The site on this target, the acyl carrier protein of malonate decarboxylase from Lentisphaerota, poses a problem of mixed chemistry. A binder must cover a helical face of alanines and methionines, accommodate the polar residues scattered through it, and meet a neighbouring strand that carries both aromatic and charged side chains.

Target sequence: MEHLEYEFREAGGETKARQSYVLTGVVASGNLEVLMQPKNLEGGCRFVIDTAAKGFAASWQAVLMDFMARFRPANLLVEINDHAASPAVVSLRLDQAYELLTGK

Starting nanobody: EVQLVESGGGLVQPGGSLRLSCTTSTSLSSHTIIGWYRQAPGKQRELVASINNQGYILYADSMKGRFTISRDNARNTVFLEMNNLTTEDTAVYYCNALDRLTLDDFEQYWGQGTQVTVSS

Here is the predicted structure of the unmutated complex.
Amino acid sequence: MEHLEYEFREAGGETKARQSYVLTGVVASGNLEVLMQPKNLEGGCRFVIDTAAKGFAASWQAVLMDFMARFRPANLLVEINDHAASPAVVSLRLDQAYELLTGK
Amino acid sequence: EVQLVESGGGLVQPGGSLRLSCTTSTSLSSHTIIGWYRQAPGKQRELVASINNQGYILYADSMKGRFTISRDNARNTVFLEMNNLTTEDTAVYYCNALDRLTLDDFEQYWGQGTQVTVSS
């Protein structure tokens, strides 16, 4: 089990949430649970990750940067409970959560 | 193949500052992530900060705003400015280049590391 906390401090995006939070996915083998909610982070975003897999910091960086590039979110707190999901599944769950949060 | 050379490490007193440099052997694609990691004796290597050519910057929360990463594309160099150093920042600092080849496949290159020692 590994705990990671990452932040993006760069401002410039915008998130127009339609709900106070969304919870997607499940904590099961090869999957993850994502809790995503607006938070005043001075335009930034914060990711809190609890994962059953160790040694994948590089994968998390790449997945999170791709998510940021796709949606340019702001003031977003994302809490992830991962049970060894692949990077592709992580990206899918993040996209699902963001689309639900914003109504798209 | 990308080669990475770190420099700027050394001995500094608590409260001091250092600037680390990572120079790459060639210019990098817009999607390549350059990251700084550190490894203290007896601890696992941990991410400090990373940046890509699109301007996205990620920090590990444990750095508490004391570190700043930046890039000089003309010189193929990424910098880590470290301020208000404490003895707990003593570690070997490594530069890493990361490319995402597919959704599930990545390629990494590591530098040899530069020692930072914070001691009174």

All structures and effects on binding described here come from a prediction model, not from laboratory tests. Residues are numbered sequentially along each chain, not by an antibody scheme. Each round mutates the baseline, the best nanobody so far.

At the start, the binder's CDR2 and nearby framework lie against the target strand around Tyr6 and the helix around Gln61, while CDR3 reaches from that helix to target Ala88.

Round 1 mutates Leu58 to Tyr in CDR2, and computed binding drops sharply. Leucine packs against target Tyr6, Phe8 and Gln61, whereas tyrosine retains only Tyr6, and binder Tyr37 loses its hydrogen bond to Gln61. The rigid ring probably fits poorly between strand and helix.

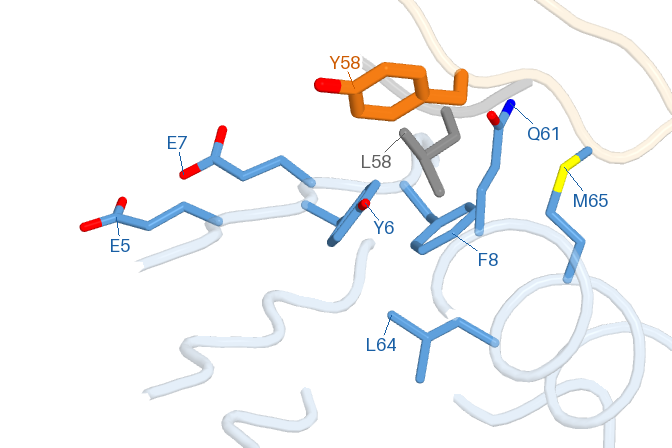
Leu58 to Tyr near target Tyr6, Phe8 and Gln61, with the old side chain in gray, the new in orange and target residues in blue. Here and below, any dashes link polar atoms that lie close in one sampled model; only those that persist from model to model count as bonds in the text.

Round 2 combines Leu58 to Asp with Phe106 to Val in CDR3 and is predicted to be strongly deleterious. No reliable binding arrangement emerges. One mutation brings charge to an aromatic patch and the other shrinks a contact with target Ser59, Ala62 and Pro87, but their effects cannot be separated.

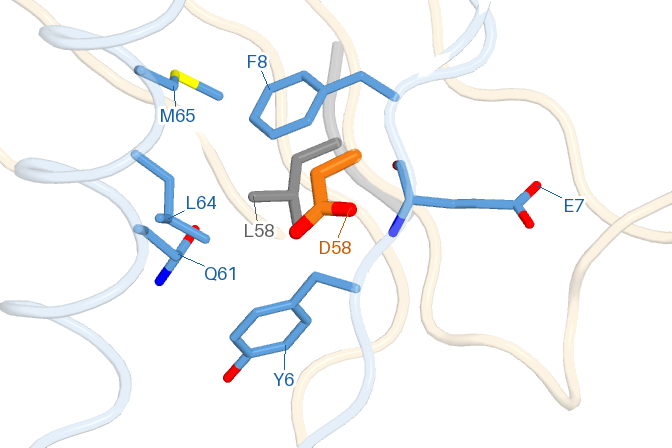
Leu58 to Asp, laid onto the baseline pose, near target Tyr6, Phe8 and Gln61.

In round 3, Ser50 to Trp in CDR2 sends computed binding far down. Serine hydrogen-bonds to target Gln61, while the tryptophan variant cannot be placed with confidence, plausibly for lack of room.

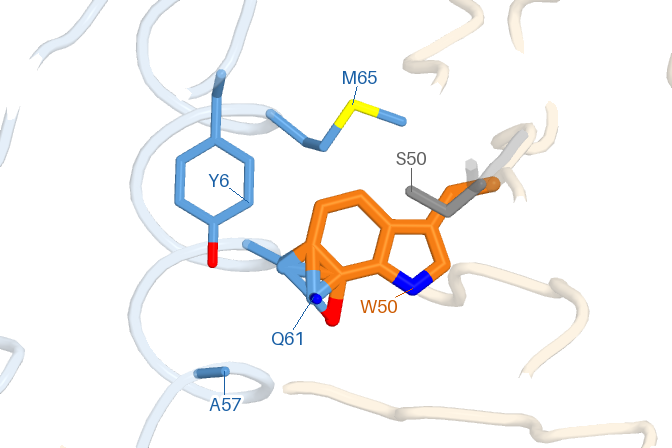
Ser50 to Trp beside target Gln61 and Met65.

Round 4, Tyr56 to Phe in CDR2, is predicted to be neutral. The hydrogen bond to target Arg72 disappears, but the ring stays on Met68 and Ala69 and adds packing against Ala11 and Arg72. The hydroxyl appears dispensable, although the baseline retains it.

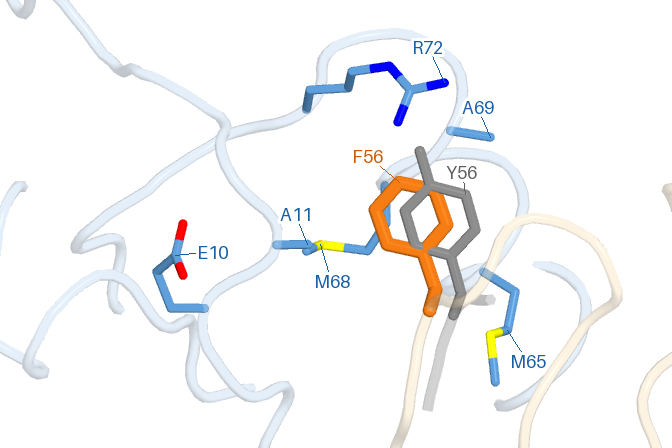
Tyr56 to Phe among target Ala11, Met68, Ala69 and Arg72.

With Ser50 to Lys in round 5, computed binding goes down. Lysine still hydrogen-bonds to target Gln61, but binder Tyr37 and Leu47 lose their contacts with that residue, suggesting that the long chain crowds its neighbours.

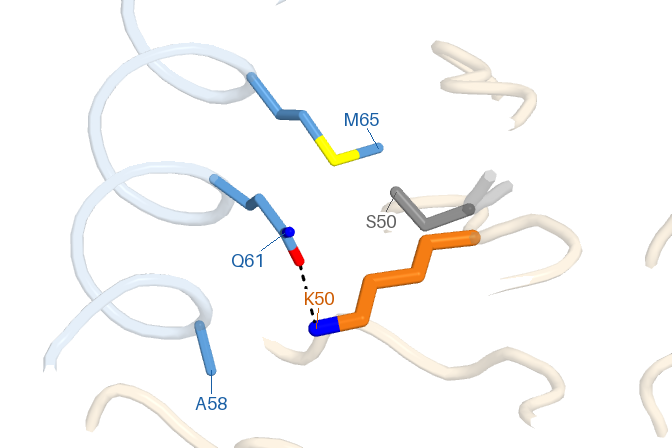
Ser50 to Lys near target Ala58, Gln61 and Met65.

Round 6 pairs Arg100 to Ile with Asp104 to Val in CDR3, leaving computed binding about level. A salt bridge to target Asp66 and a hydrogen bond to the Ala88 backbone give way to packing on Ala62 and Pro87, and binder Leu103 shifts to Ala62, Val63 and Asp66. The new packing may offset the lost polar bonds. Neither mutation is kept.

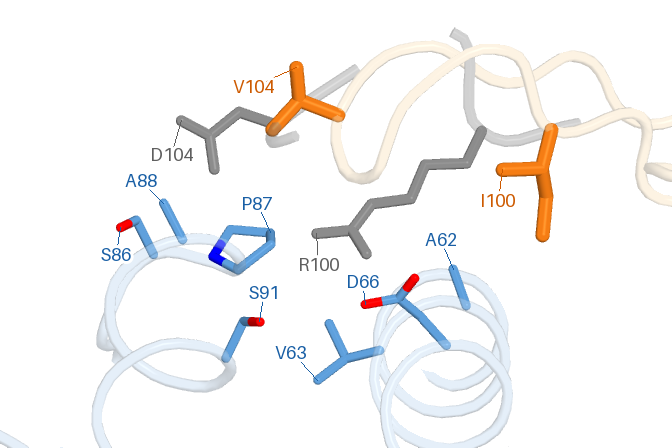
Arg100 to Ile and Asp104 to Val near target Ala62, Asp66, Pro87 and Ala88.

Round 7 tests Asp104 to Trp, which is predicted to be highly deleterious and yields no dependable pose. Since valine is tolerated here alongside Ile100, bulk is a likelier cause than loss of the bond to target Ala88.

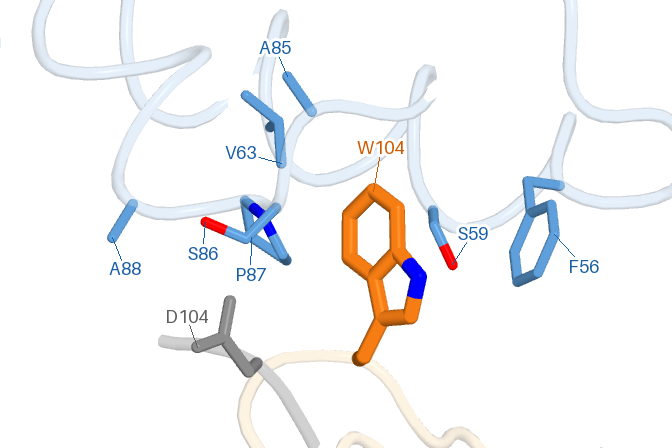
Asp104 to Trp near target Ser86, Pro87 and Ala88.

In round 8, Leu58 to Met is predicted to be beneficial. Methionine keeps target Tyr6, Phe8 and Gln61 and also reaches Leu64, while binder Ile57 gains a backbone hydrogen bond with target Arg9. A flexible, unbranched, nonpolar chain seems to enter this space better than leucine or tyrosine. The variant becomes the baseline.

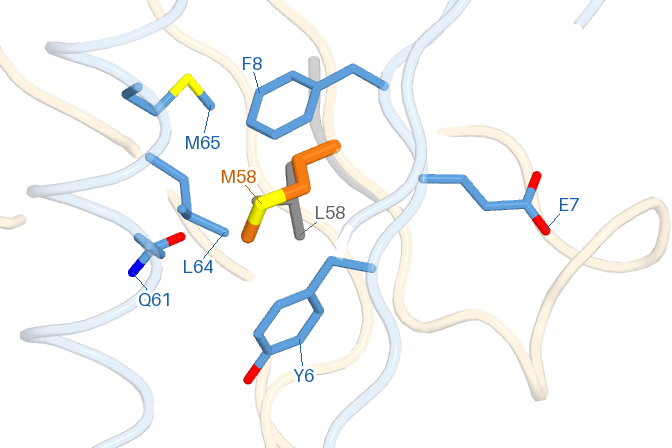
Leu58 to Met among target Tyr6, Phe8, Gln61 and Leu64.

Round 9 introduces Tyr59 to Asp in CDR2 and Leu103 to Phe in CDR3, and computed binding falls steeply. Asp59 keeps the backbone bond to target Glu7 and adds a salt bridge to Arg9, and Phe103 still packs on Ala88. However, binder Asp61 loses its backbone bond to target Glu5. Extra negative charge may unsettle pairing with this acidic strand, though neither mutation is tested alone.

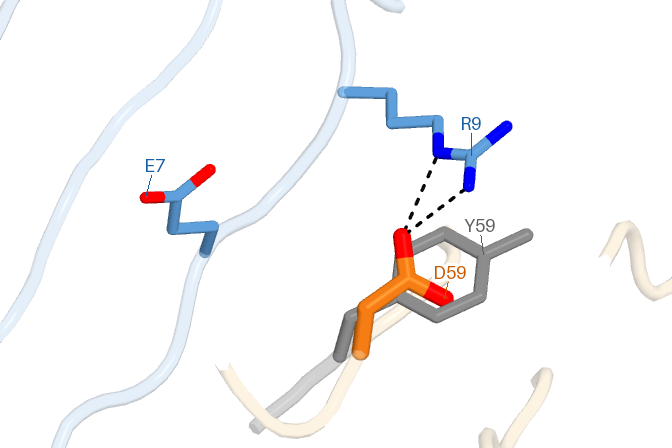
Tyr59 to Asp beside target Glu7 and Arg9.

Phe106 to Gln, in round 10, is also predicted to be strongly deleterious. The ring packs on target Ser59, Ala62 and Pro87, whereas glutamine only grazes the helix. Binder Arg100 and Asp104 lose their hydrogen bonds to target Ser91 and Ala88, so the ring probably helps seat the whole loop.

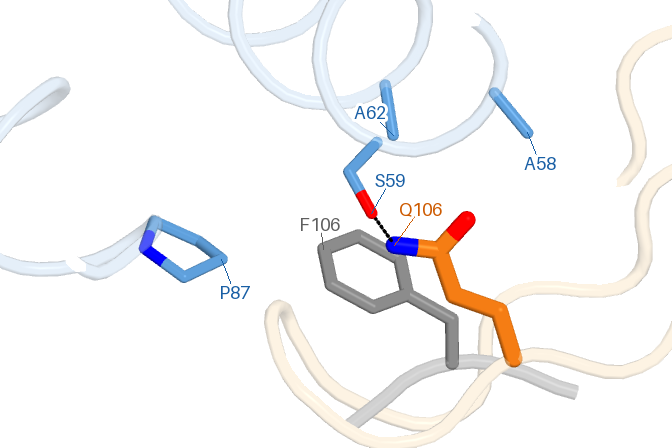
Phe106 to Gln near target Ser59, Ala62 and Pro87.

Round 11 makes two CDR2 mutations, Asn52 to Ser and Tyr56 to Leu, and computed binding goes up. Serine packs on target Met65, which asparagine by now only brushes. Leucine gives up Ala11 and Arg72 but covers Met65, Met68 and Ala69, although the backbone bond from binder Ile57 is lost. Closer packing on Met65 may explain the gain, which belongs to the pair. Both enter the baseline.

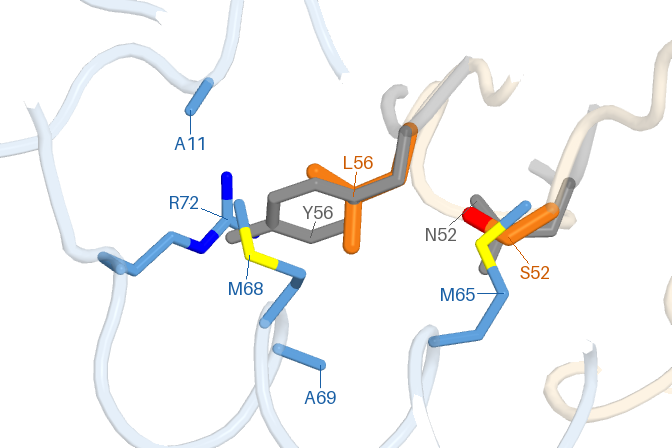
Tyr56 to Leu and Asn52 to Ser near target Met65, Met68 and Ala69.

In round 12, Ile34 to Val in CDR1 is predicted to be neutral. Neither side chain makes steady contact with the target. Binder Ile57 regains its bond to target Arg9 without evident benefit, and the baseline stands.

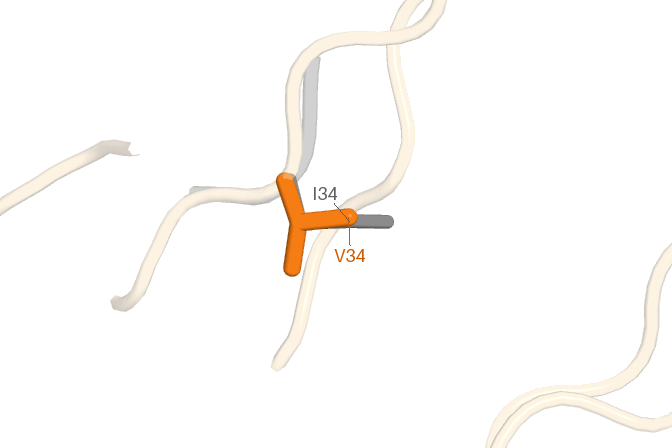
Ile34 to Val, with no target residue close enough to be drawn.

Round 13 combines Gln54 to Phe in CDR2 with Arg100 to Tyr and is predicted to be deleterious. Glutamine skims target Ala69 and Arg72, while phenylalanine finds no stable partner. Tyr100 trades bonds to Asp66 and Ser91 for packing on Ala62, and binder Leu103 and Asp104 release target Ala88. Round 6 tolerates a similar rearrangement, so these contacts do not fully explain the decline.

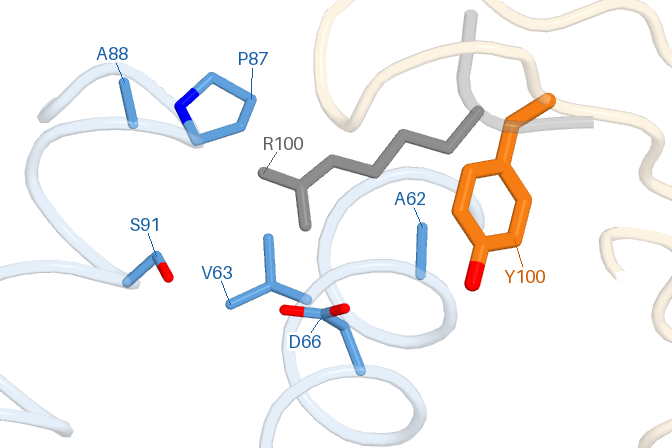
Arg100 to Tyr near target Ala62, Asp66 and Ser91.

Computed binding is essentially unchanged in round 14, Ser50 to Asn. Asparagine preserves the hydrogen bond to target Gln61, though not the packing against it, and seems compact enough to fit. It is not carried forward.

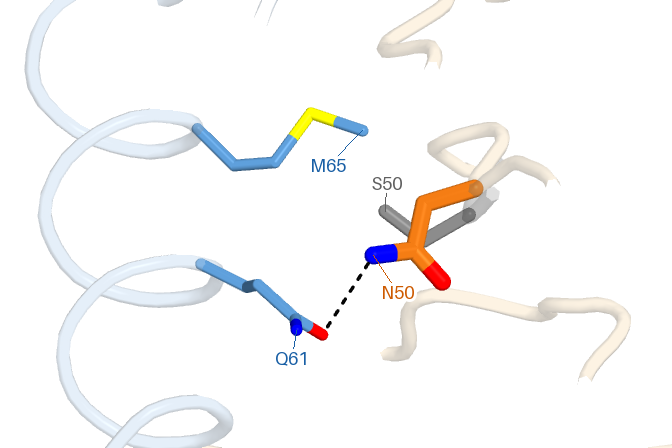
Ser50 to Asn beside target Gln61 and Met65.

Round 15, Ile33 to Leu in CDR1, lowers computed binding greatly. Leucine keeps target Gln61 and Met65 but loses Ala62, while binder Ser50, Leu56 and Ala60 each lose a contact. The two isomers differ only in branching, so shape apparently matters here.

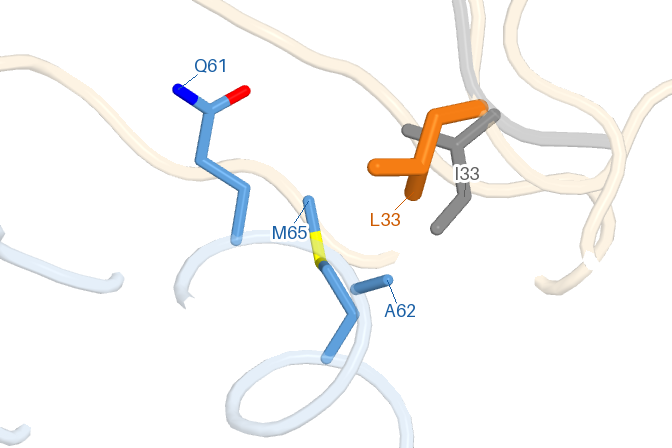
Ile33 to Leu against target Gln61, Ala62 and Met65.

In round 16, Ser50 to Ala is predicted to be beneficial. Alanine cannot hydrogen-bond to target Gln61 but still packs on it. Binder Met58 gains target Met65 as Ser52 loses it, Leu98 gains Ala62, and Ile57 recovers its backbone bond to Arg9. Across tryptophan, lysine, asparagine, serine and alanine, small size seems to count for more than hydrogen bonding. Ala50 joins the baseline.

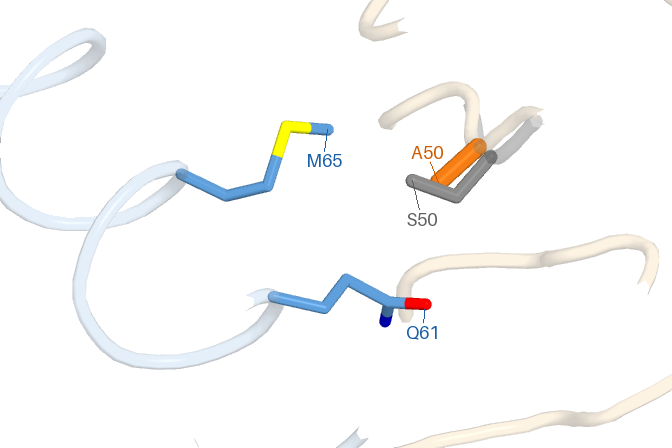
Ser50 to Ala beside target Gln61 and Met65.

Round 17 mutates Gly35 to Glu in CDR1, and computed binding goes down. Both residues make only marginal contact with target Gln61, but binder Tyr37, Ala50 and Met58 lose packing on target Ala58, Gln61 and Leu64, respectively. The added bulk and charge probably disturb this cluster.

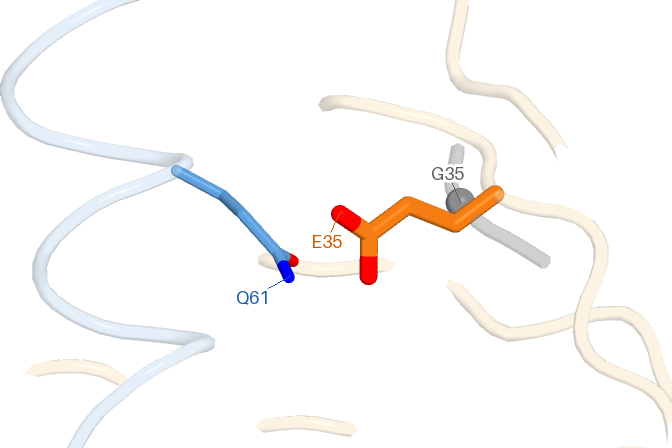
Gly35 to Glu near target Gln61.

The best design is the round 16 baseline, carrying Ser50 to Ala, Asn52 to Ser, Tyr56 to Leu and Leu58 to Met. Its interface is modelled with confidence, and its computed binding is far above that of the start.

Final nanobody: EVQLVESGGGLVQPGGSLRLSCTTSTSLSSHTIIGWYRQAPGKQRELVAAISNQGLIMYADSMKGRFTISRDNARNTVFLEMNNLTTEDTAVYYCNALDRLTLDDFEQYWGQGTQVTVSS

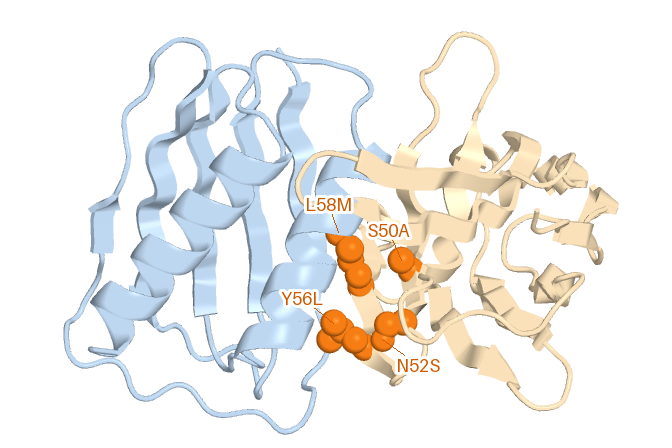
The final complex, with the target in pale blue, the binder in pale orange and side chains that differ from the start as orange spheres.

For this target, the predictions favor closely fitted nonpolar side chains in CDR2. Binder position 58 suits a flexible methionine reaching target Tyr6, Phe8, Gln61, Leu64 and Met65, and Leu56, introduced with Ser52, covers the methionine-rich end of the helix. Around target Gln61, which hydrogen-bonds to binder Tyr37, the preference is for Ala50, Gly35 and the β-branched Ile33. Binder Ile57, Tyr59 and Asp61 supply backbone bonds to target Arg9, Glu7 and Glu5. In CDR3, the predictions favor an aromatic Phe106, while the polar bonds of Arg100 and Asp104 can be exchanged together for aliphatic packing at no clear gain or cost. They disfavor long or bulky residues at 50, tyrosine at 58, leucine at 33, glutamate at 35, tryptophan at 104 and glutamine at 106.